Scientist: The target is neurogenic locus Notch protein-like, from Acropora digitifera: MFGNRRLMKHIIATIKVVDFDLCELQCYNQANCVSINFNVIPDSKGLHECELSNATHRSHDSELLNRDGYVYKGAESACDMAACENGGTCQSGFTDKGYQCVCLPGFTSAHCEKGIDNSIAIRRI

The starting nanobody, numbered sequentially along its chain, is: DVQLVESGGGLVQPGGSLRLSCAASESIFKDDLMAWYRQGPGEQRELVAVILDDSFIVYADSVKGRFTISRDNAKNMVYLLMSNLRPEDTAVYYCNRLSREPWGQGTQVTVSS

Co-folded model of the target and the binder:
Amino acid sequence: MFGNRRLMKHIIATIKVVDFDLCELQCYNQANCVSINFNVIPDSKGLHECELSNATHRSHDSELLNRDGYVYKGAESACDMAACENGGTCQSGFTDKGYQCVCLPGFTSAHCEKGIDNSIAIRRI
Amino acid sequence: DVQLVESGGGLVQPGGSLRLSCAASESIFKDDLMAWYRQGPGEQRELVAVILDDSFIVYADSVKGRFTISRDNAKNMVYLLMSNLRPEDTAVYYCNRLSREPWGQGTQVTVSS
Repeated sequence: MFGNRRLMKHIIATIKVVDFDLCELQCYNQANCVSINFNVIPDSKGLHECELSNATHRSHDSELLNRDGYVYKGAESACDMAACENGGTCQSGFTDKGYQCVCLPGFTSAHCEKGIDNSIAIRRI
Repeated sequence: DVQLVESGGGLVQPGGSLRLSCAASESIFKDDLMAWYRQGPGEQRELVAVILDDSFIVYADSVKGRFTISRDNAKNMVYLLMSNLRPEDTAVYYCNRLSREPWGQGTQVTVSS
């Protein structure tokens, strides 16, 4: 967890929550969420800004920027070291290795690194 | 279930000092955000200070330069040192893990001449 830090560019949702625990819970329940940015300063209604992100600081350190009053927390997950290729999205907790890459159409294998072989698909029709 | 017990409140003159203590019933981890809140008469509970560690401490504007939050994880303690107290600091002070519930009974601070 990093104080006065905010991870930029990978935010998939921005929500308002009553506390930090609910911010973490929302990320845990979001399949592609692996980190959060949380504003410890509440608004006039007592709600805190909570940003859910699909990347961690480990491969995006230059995007972890100073922001007073924010706390950044990266989930300890197998997605921390996973590199999904060709626009794939990492989701934690879906396989024996603790992560799964969700591939764009036309890509396959564990990290979306392979194109779909159309000659195999034709043979099997 | 973590219980937090506030103590150290009392009656003090303007300009005086008090040190509030917060005892946790279980270990507080170094990655837990700990906070002090206060609630004045007829007011909503407001954030006073938040601490993660020595490098992340946030104060409400109304208390900056006068209040100091600290923690001792080995003793399961959080502290609020209040200096140069003013009548508007009169409130019940609560310690919390920056979570919704449960809240403790709080400790009353009254600043009056």

Colleague: The structures are computed models, so every effect on binding is a prediction rather than a measurement.

Scientist: What does S99H/E101G do in the binder's CDR3?

Colleague: Predicted affinity rises, and this becomes the parent sequence. Neither old residue steadily touches the target. H99 now lies against target F20 and D21 and hydrogen-bonds to D21, as does the backbone of binder R100, although binder L98 leaves target F38. G101 makes no steady contact, but the pair doesn't separate the two contributions.

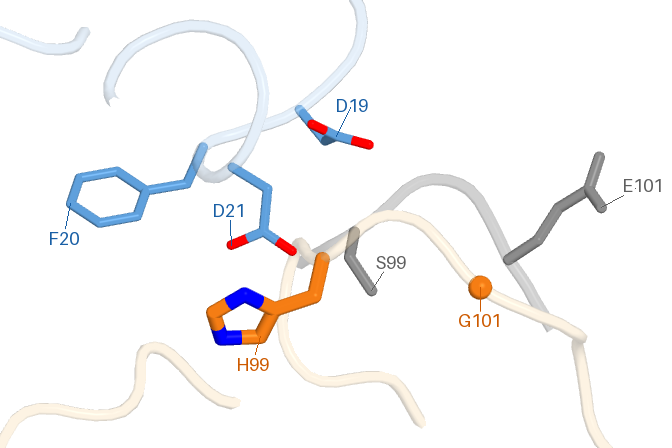
S99H/E101G near target D19, F20 and D21, with old side chains gray, new ones orange and target residues blue. These views use one predicted model apiece and draw its polar contacts as dashes; the description keeps to bonds found in a majority of the models.

Scientist: And L33W/S55N?

Colleague: Predicted affinity falls sharply, so the parent sequence stays. In CDR1, L33 sits against target F20, V40 and V71, while S55 in CDR2 has a backbone hydrogen bond to target N4. The variant cannot be placed reliably. Tryptophan may be too bulky for that hydrophobic patch.

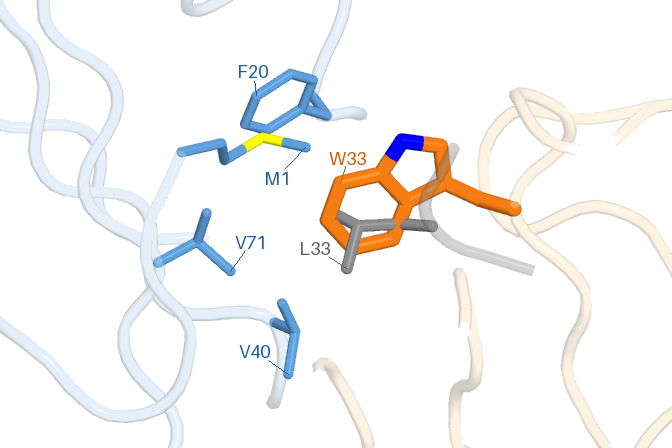
L33W with target M1, F20, V40 and V71.

Scientist: What about L52P/F56L, both in CDR2?

Colleague: There is a large fall in predicted affinity. L52 touches target M1, and F56 spreads over target G3, N4, V40 and G69 through V71. No dependable binding mode emerges afterward. Leucine offers less surface than the ring, and proline could distort the loop.

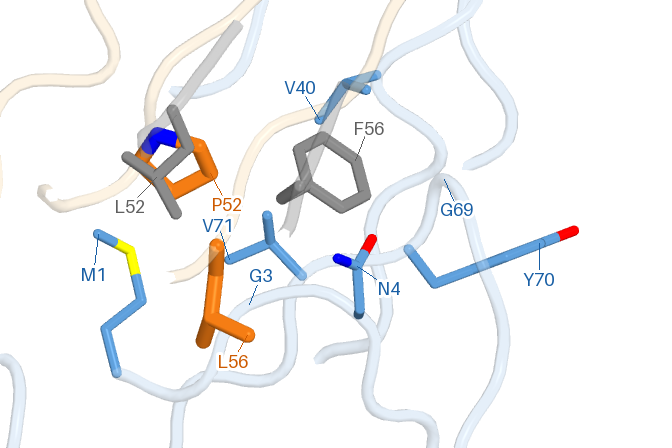
L52P/F56L with target M1, G3, N4, V40 and G69 through V71.

Scientist: How does D31Q/H99Y fare?

Colleague: Predicted affinity falls steeply, and the placement becomes uncertain. D31 in CDR1 only grazes target M1, whereas H99 hydrogen-bonds to target D21. The longer tyrosine may be unable to reproduce that geometry, though either replacement could contribute.

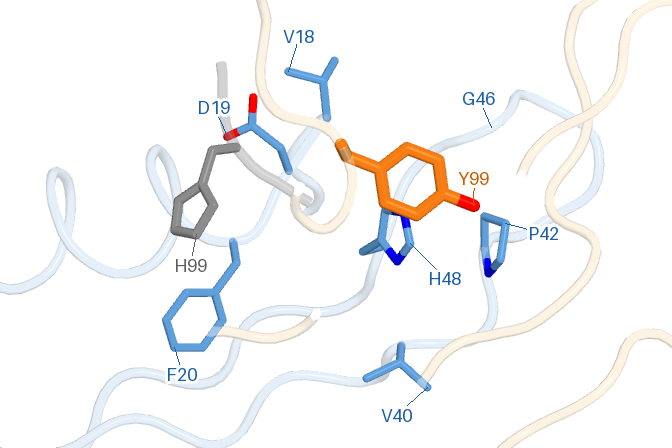
H99Y laid onto the earlier design's pose, near target D19, F20, V40 and H48.

Scientist: What happens with F56W/R100K?

Colleague: Predicted affinity falls a long way. Both replacements keep their chemical class, yet the complex is no longer modelled with confidence. F56 covers the target patch around V40 and V71, and R100 makes backbone hydrogen bonds to target D19 and D21. This round cannot say which change matters.

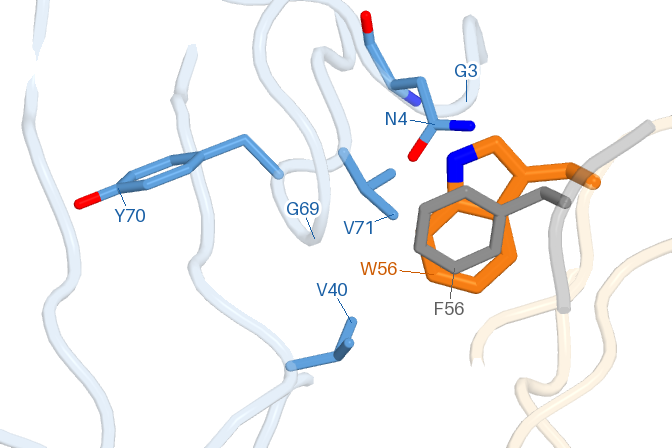
F56W with target G3, N4, V40 and G69 through V71.

Scientist: And L98I alone?

Colleague: It lowers predicted affinity. I98 keeps leucine's backbone-to-backbone hydrogen bond with target F20 and adds contact with target F38 and V40, but binder R100 loses its bond to target D21. Isoleucine branches close to the backbone, which may nudge the loop at a cost that outweighs the added packing.

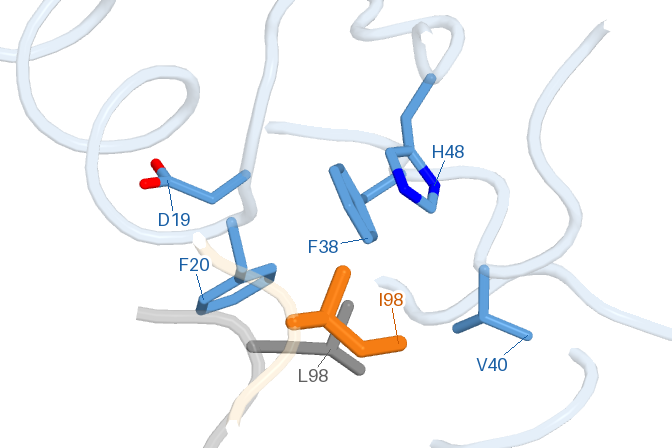
L98I with target D19, F20, F38, V40 and H48.

Scientist: What does V58I/H99S give?

Colleague: Predicted affinity falls. Like valine, I58 touches target V40 and I41, although binder V50 loses its contact with V40. Serine at 99 meets target D19 instead of F20 and D21, giving up the hydrogen bond. That is consistent with histidine being useful there.

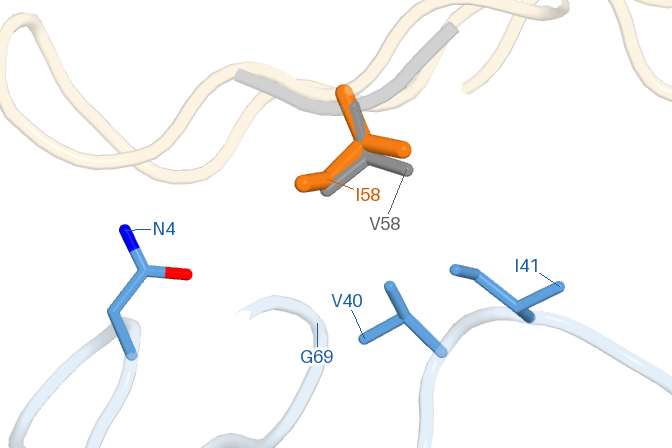
V58I with target N4, V40, I41 and G69.

Scientist: How about L33P/F56Q?

Colleague: Predicted affinity drops heavily, with no trustworthy arrangement of the complex. Both old residues lean on target V40 and V71. Proline's short reach and glutamine's polarity probably suit those valines poorly.

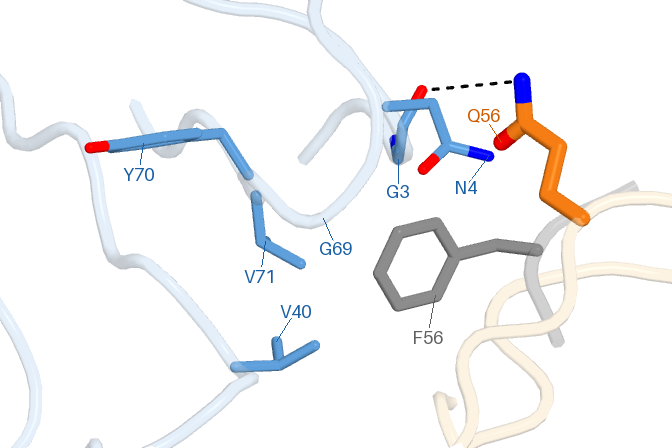
F56Q with target G3, N4, V40 and G69 through V71.

Scientist: And F56S/R100D?

Colleague: Again predicted affinity falls sharply, and the binding mode is unresolved. Serine removes the ring covering target V40 and V71. Aspartate puts a negative charge near target D19 and D21, where repulsion is plausible.

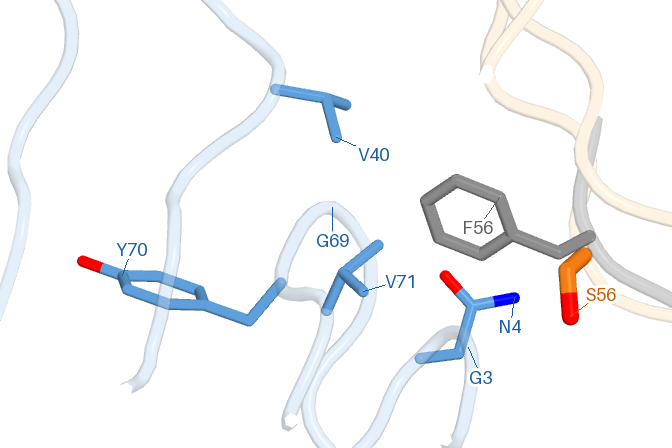
F56S with target G3, N4, V40 and G69 through V71.

Scientist: What does L98Q do?

Colleague: Predicted affinity rises, and Q98 joins the parent sequence. It keeps the backbone bond with target F20, rests against target V40 and H48, and hydrogen-bonds to V40's backbone. Its amide apparently satisfies a polar group that leucine cannot. Binder L33 and L47 also gain contact with target F38 and I41, respectively.

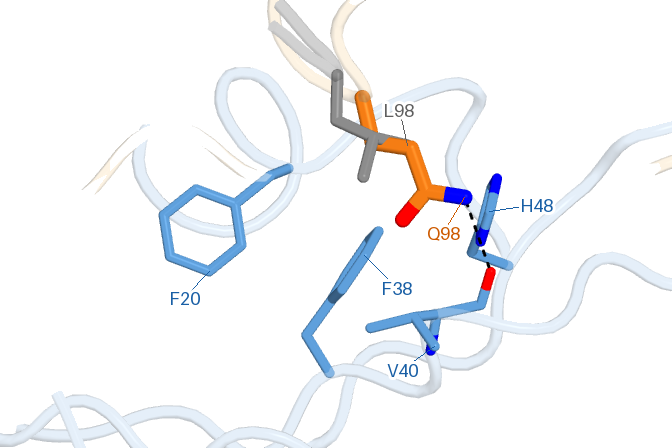
L98Q with target F20, F38, V40 and H48.

Scientist: What about F56S/V58W?

Colleague: The pair raises predicted affinity and is carried forward. S56 only brushes target G3 and N4, but W58, where valine reached just target V40 and I41, takes over most of F56's patch and hydrogen-bonds to target N4 and D68. Binder D31 and L33 also settle against target M1. The aromatic ring seems to have moved to another position, which would explain why F56S is tolerated here.

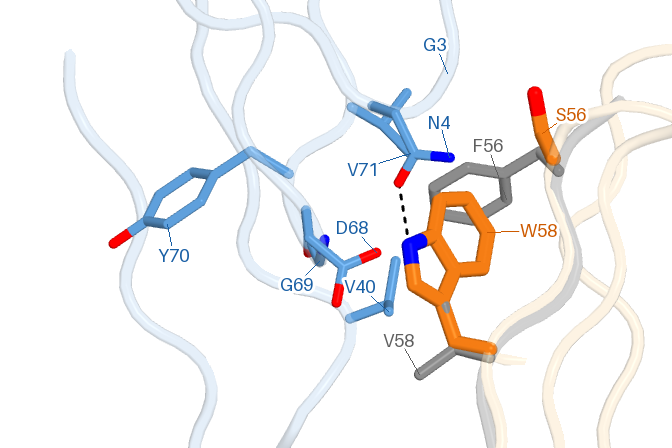
F56S/V58W with target G3, N4, V40 and D68 through V71.

Scientist: And Q98I?

Colleague: Predicted affinity falls steeply. Isoleucine touches target F38 and V40, but the hydrogen bonds to target F20 and V40 disappear, as does binder R100's bond to target D19. This single replacement suggests that hydrophobic contact cannot stand in for glutamine's polar anchoring.

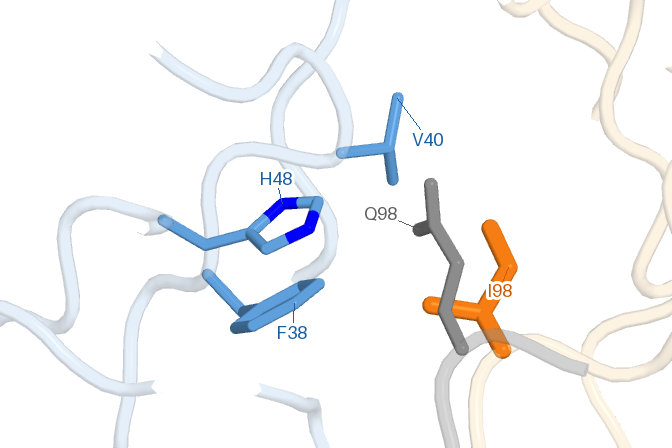
Q98I with target F38, V40 and H48.

Scientist: How does the round with L52E/S55I go?

Colleague: It brings a large fall in predicted affinity and no reliable placement. L52 lies against target M1, a nonpolar side chain that probably makes a poor partner for glutamate. S55 only skims target N4, so its contacts say little about isoleucine's part.

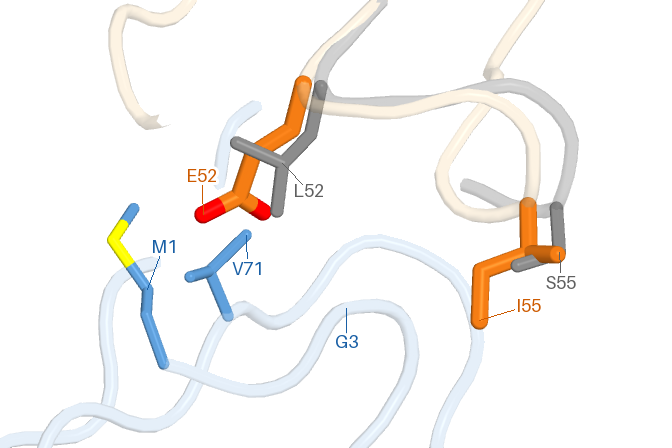
L52E/S55I laid onto the earlier design's pose, near target M1, G3 and V71.

Scientist: What about L33V/W58F?

Colleague: Predicted affinity falls far, leaving the complex uncertain. L33 spans target M1, F20, F38 and V40, which valine may be too short to do. Phenylalanine is smaller than W58 and lacks its hydrogen-bonding ring nitrogen.

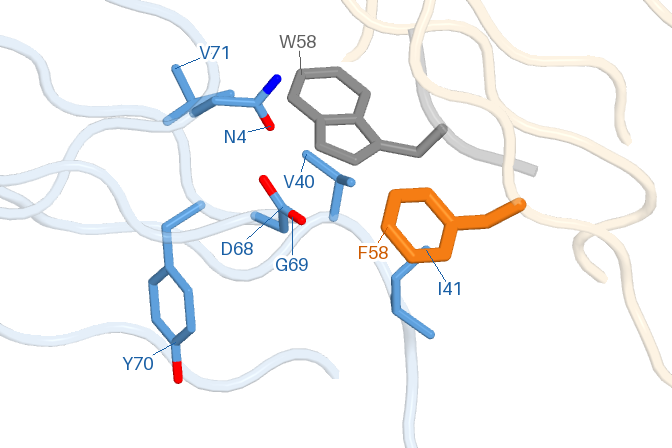
W58F with target N4, V40, I41 and D68 through V71.

Scientist: And D31P/S56I?

Colleague: Predicted affinity drops sharply. I56 reaches target M1, G3 and V71, more than serine does, but the binder shifts. P31 loses target M1, binder L33 leaves target M1 and F20, and binder D61 approaches the like-charged target D68. Bulk at 56 may compete with binder W58 for room.

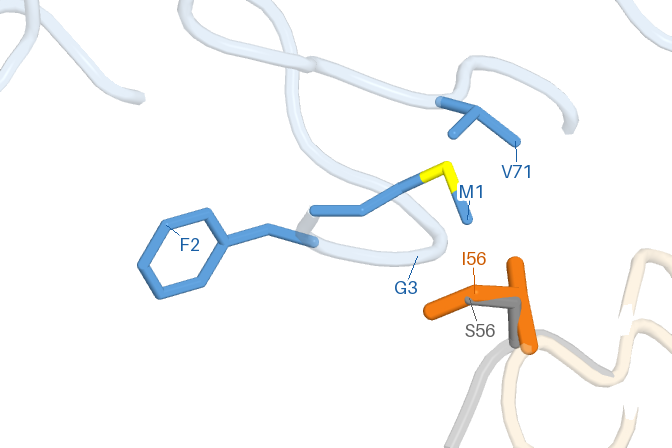
S56I with the old binder laid onto the new pose, near target M1, F2, G3 and V71.

Scientist: What does V50A/W58Y give?

Colleague: A steep fall in predicted affinity, without a dependable model of the complex. V50 and W58 both cover target V40, and shrinking both may expose it. Tyrosine can hydrogen-bond, but from a different position than tryptophan.

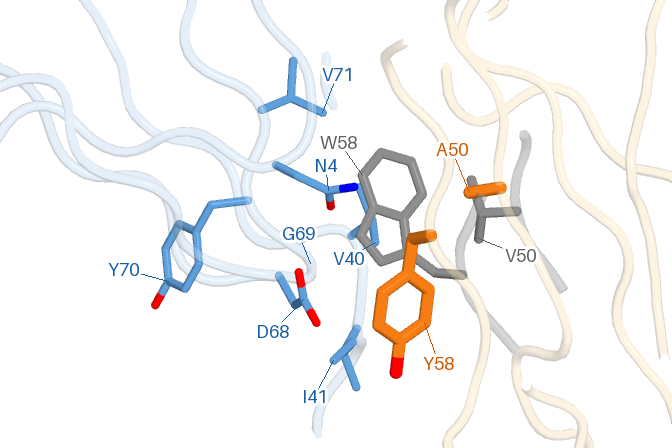
V50A/W58Y with target N4, V40, I41 and D68 through V71.

Scientist: And R100K by itself?

Colleague: Predicted affinity falls greatly. The backbone hydrogen bonds to target D19 and D21 give way to glancing contact, so positive charge alone seems insufficient. The contacts don't explain why those backbone bonds depend on arginine.

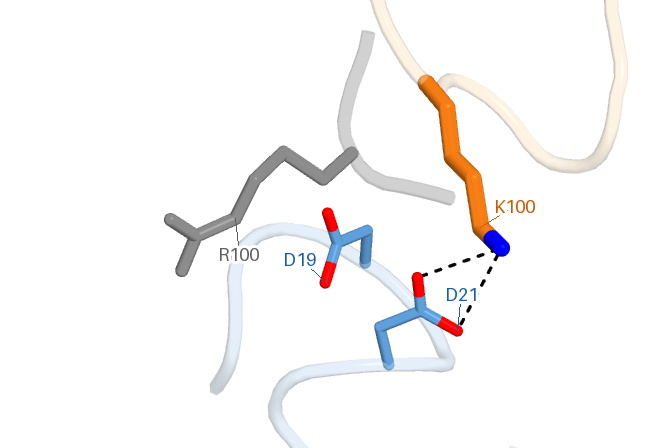
R100K with target D19 and D21.

Scientist: How about S55T/S56G?

Colleague: Predicted affinity rises, giving a new parent sequence. T55 makes a backbone hydrogen bond to target N4, which serine only grazes in the previous parent. G56, like S56, hardly meets target G3 and N4. Glycine's flexibility may help the loop settle, but neither replacement is isolated.

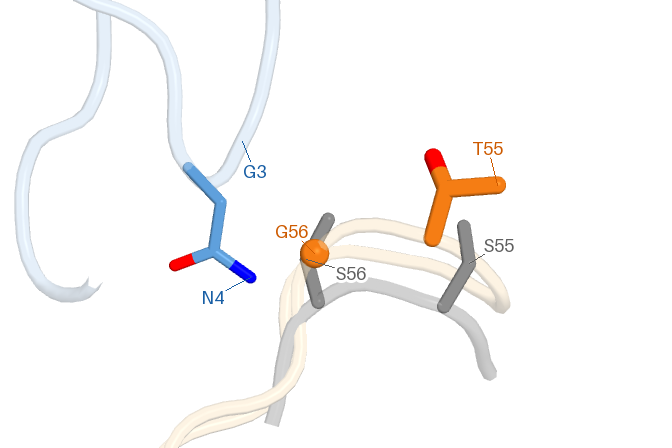
S55T/S56G with target G3 and N4.

Scientist: What does L33F do?

Colleague: Predicted affinity falls sharply, and the binder can no longer be placed with confidence. Leucine fits among target M1, F20, F38 and V71, where a rigid ring probably crowds its neighbors.

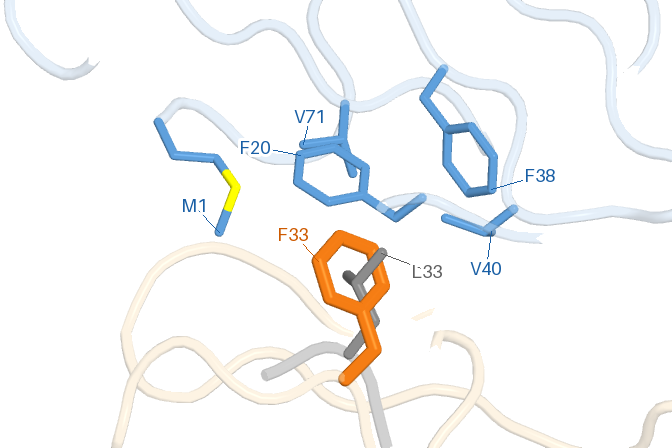
L33F with target M1, F20, F38, V40 and V71.

Scientist: Which design comes out best?

Colleague: The one carrying S55T/F56G/V58W/L98Q/S99H/E101G, with predicted affinity far above the start and a confidently modelled interface: DVQLVESGGGLVQPGGSLRLSCAASESIFKDDLMAWYRQGPGEQRELVAVILDDTGIWYADSVKGRFTISRDNAKNMVYLLMSNLRPEDTAVYYCNRQHRGPWGQGTQVTVSS

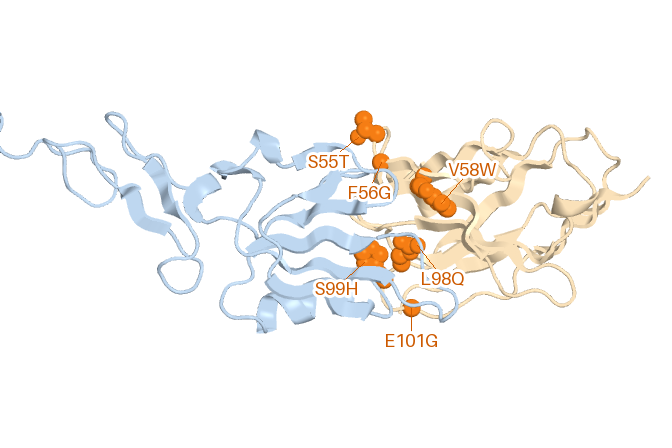
The final complex, with the target pale blue, the binder pale orange and side chains that differ from the start as orange spheres.

Scientist: So what does this target want from a binder?

Colleague: In CDR3, the predictions favor specific polar residues: glutamine at 98 to reach the backbone of target V40, histidine at 99 against target F20 and D21, and arginine at 100 beside target D19 and D21.

They also favor hydrophobic cover, with binder L33 among target M1, F20, F38 and V71, binder V50 on target V40, and binder L52 on target M1. CDR2 does best with tryptophan at 58 over target V40, I41 and G69, alongside T55 and a tiny residue at 56, with backbone bonds to target N4. Much of that CDR2 evidence comes from paired replacements.

The clearest things to avoid are phenylalanine at 33, isoleucine at 98 and lysine at 100, each of which lowers predicted affinity alone. Paired rounds also argue against other size changes at 33, acids at 52 or 100, prolines in the contact loops, and removing CDR2's aromatic ring without supplying another.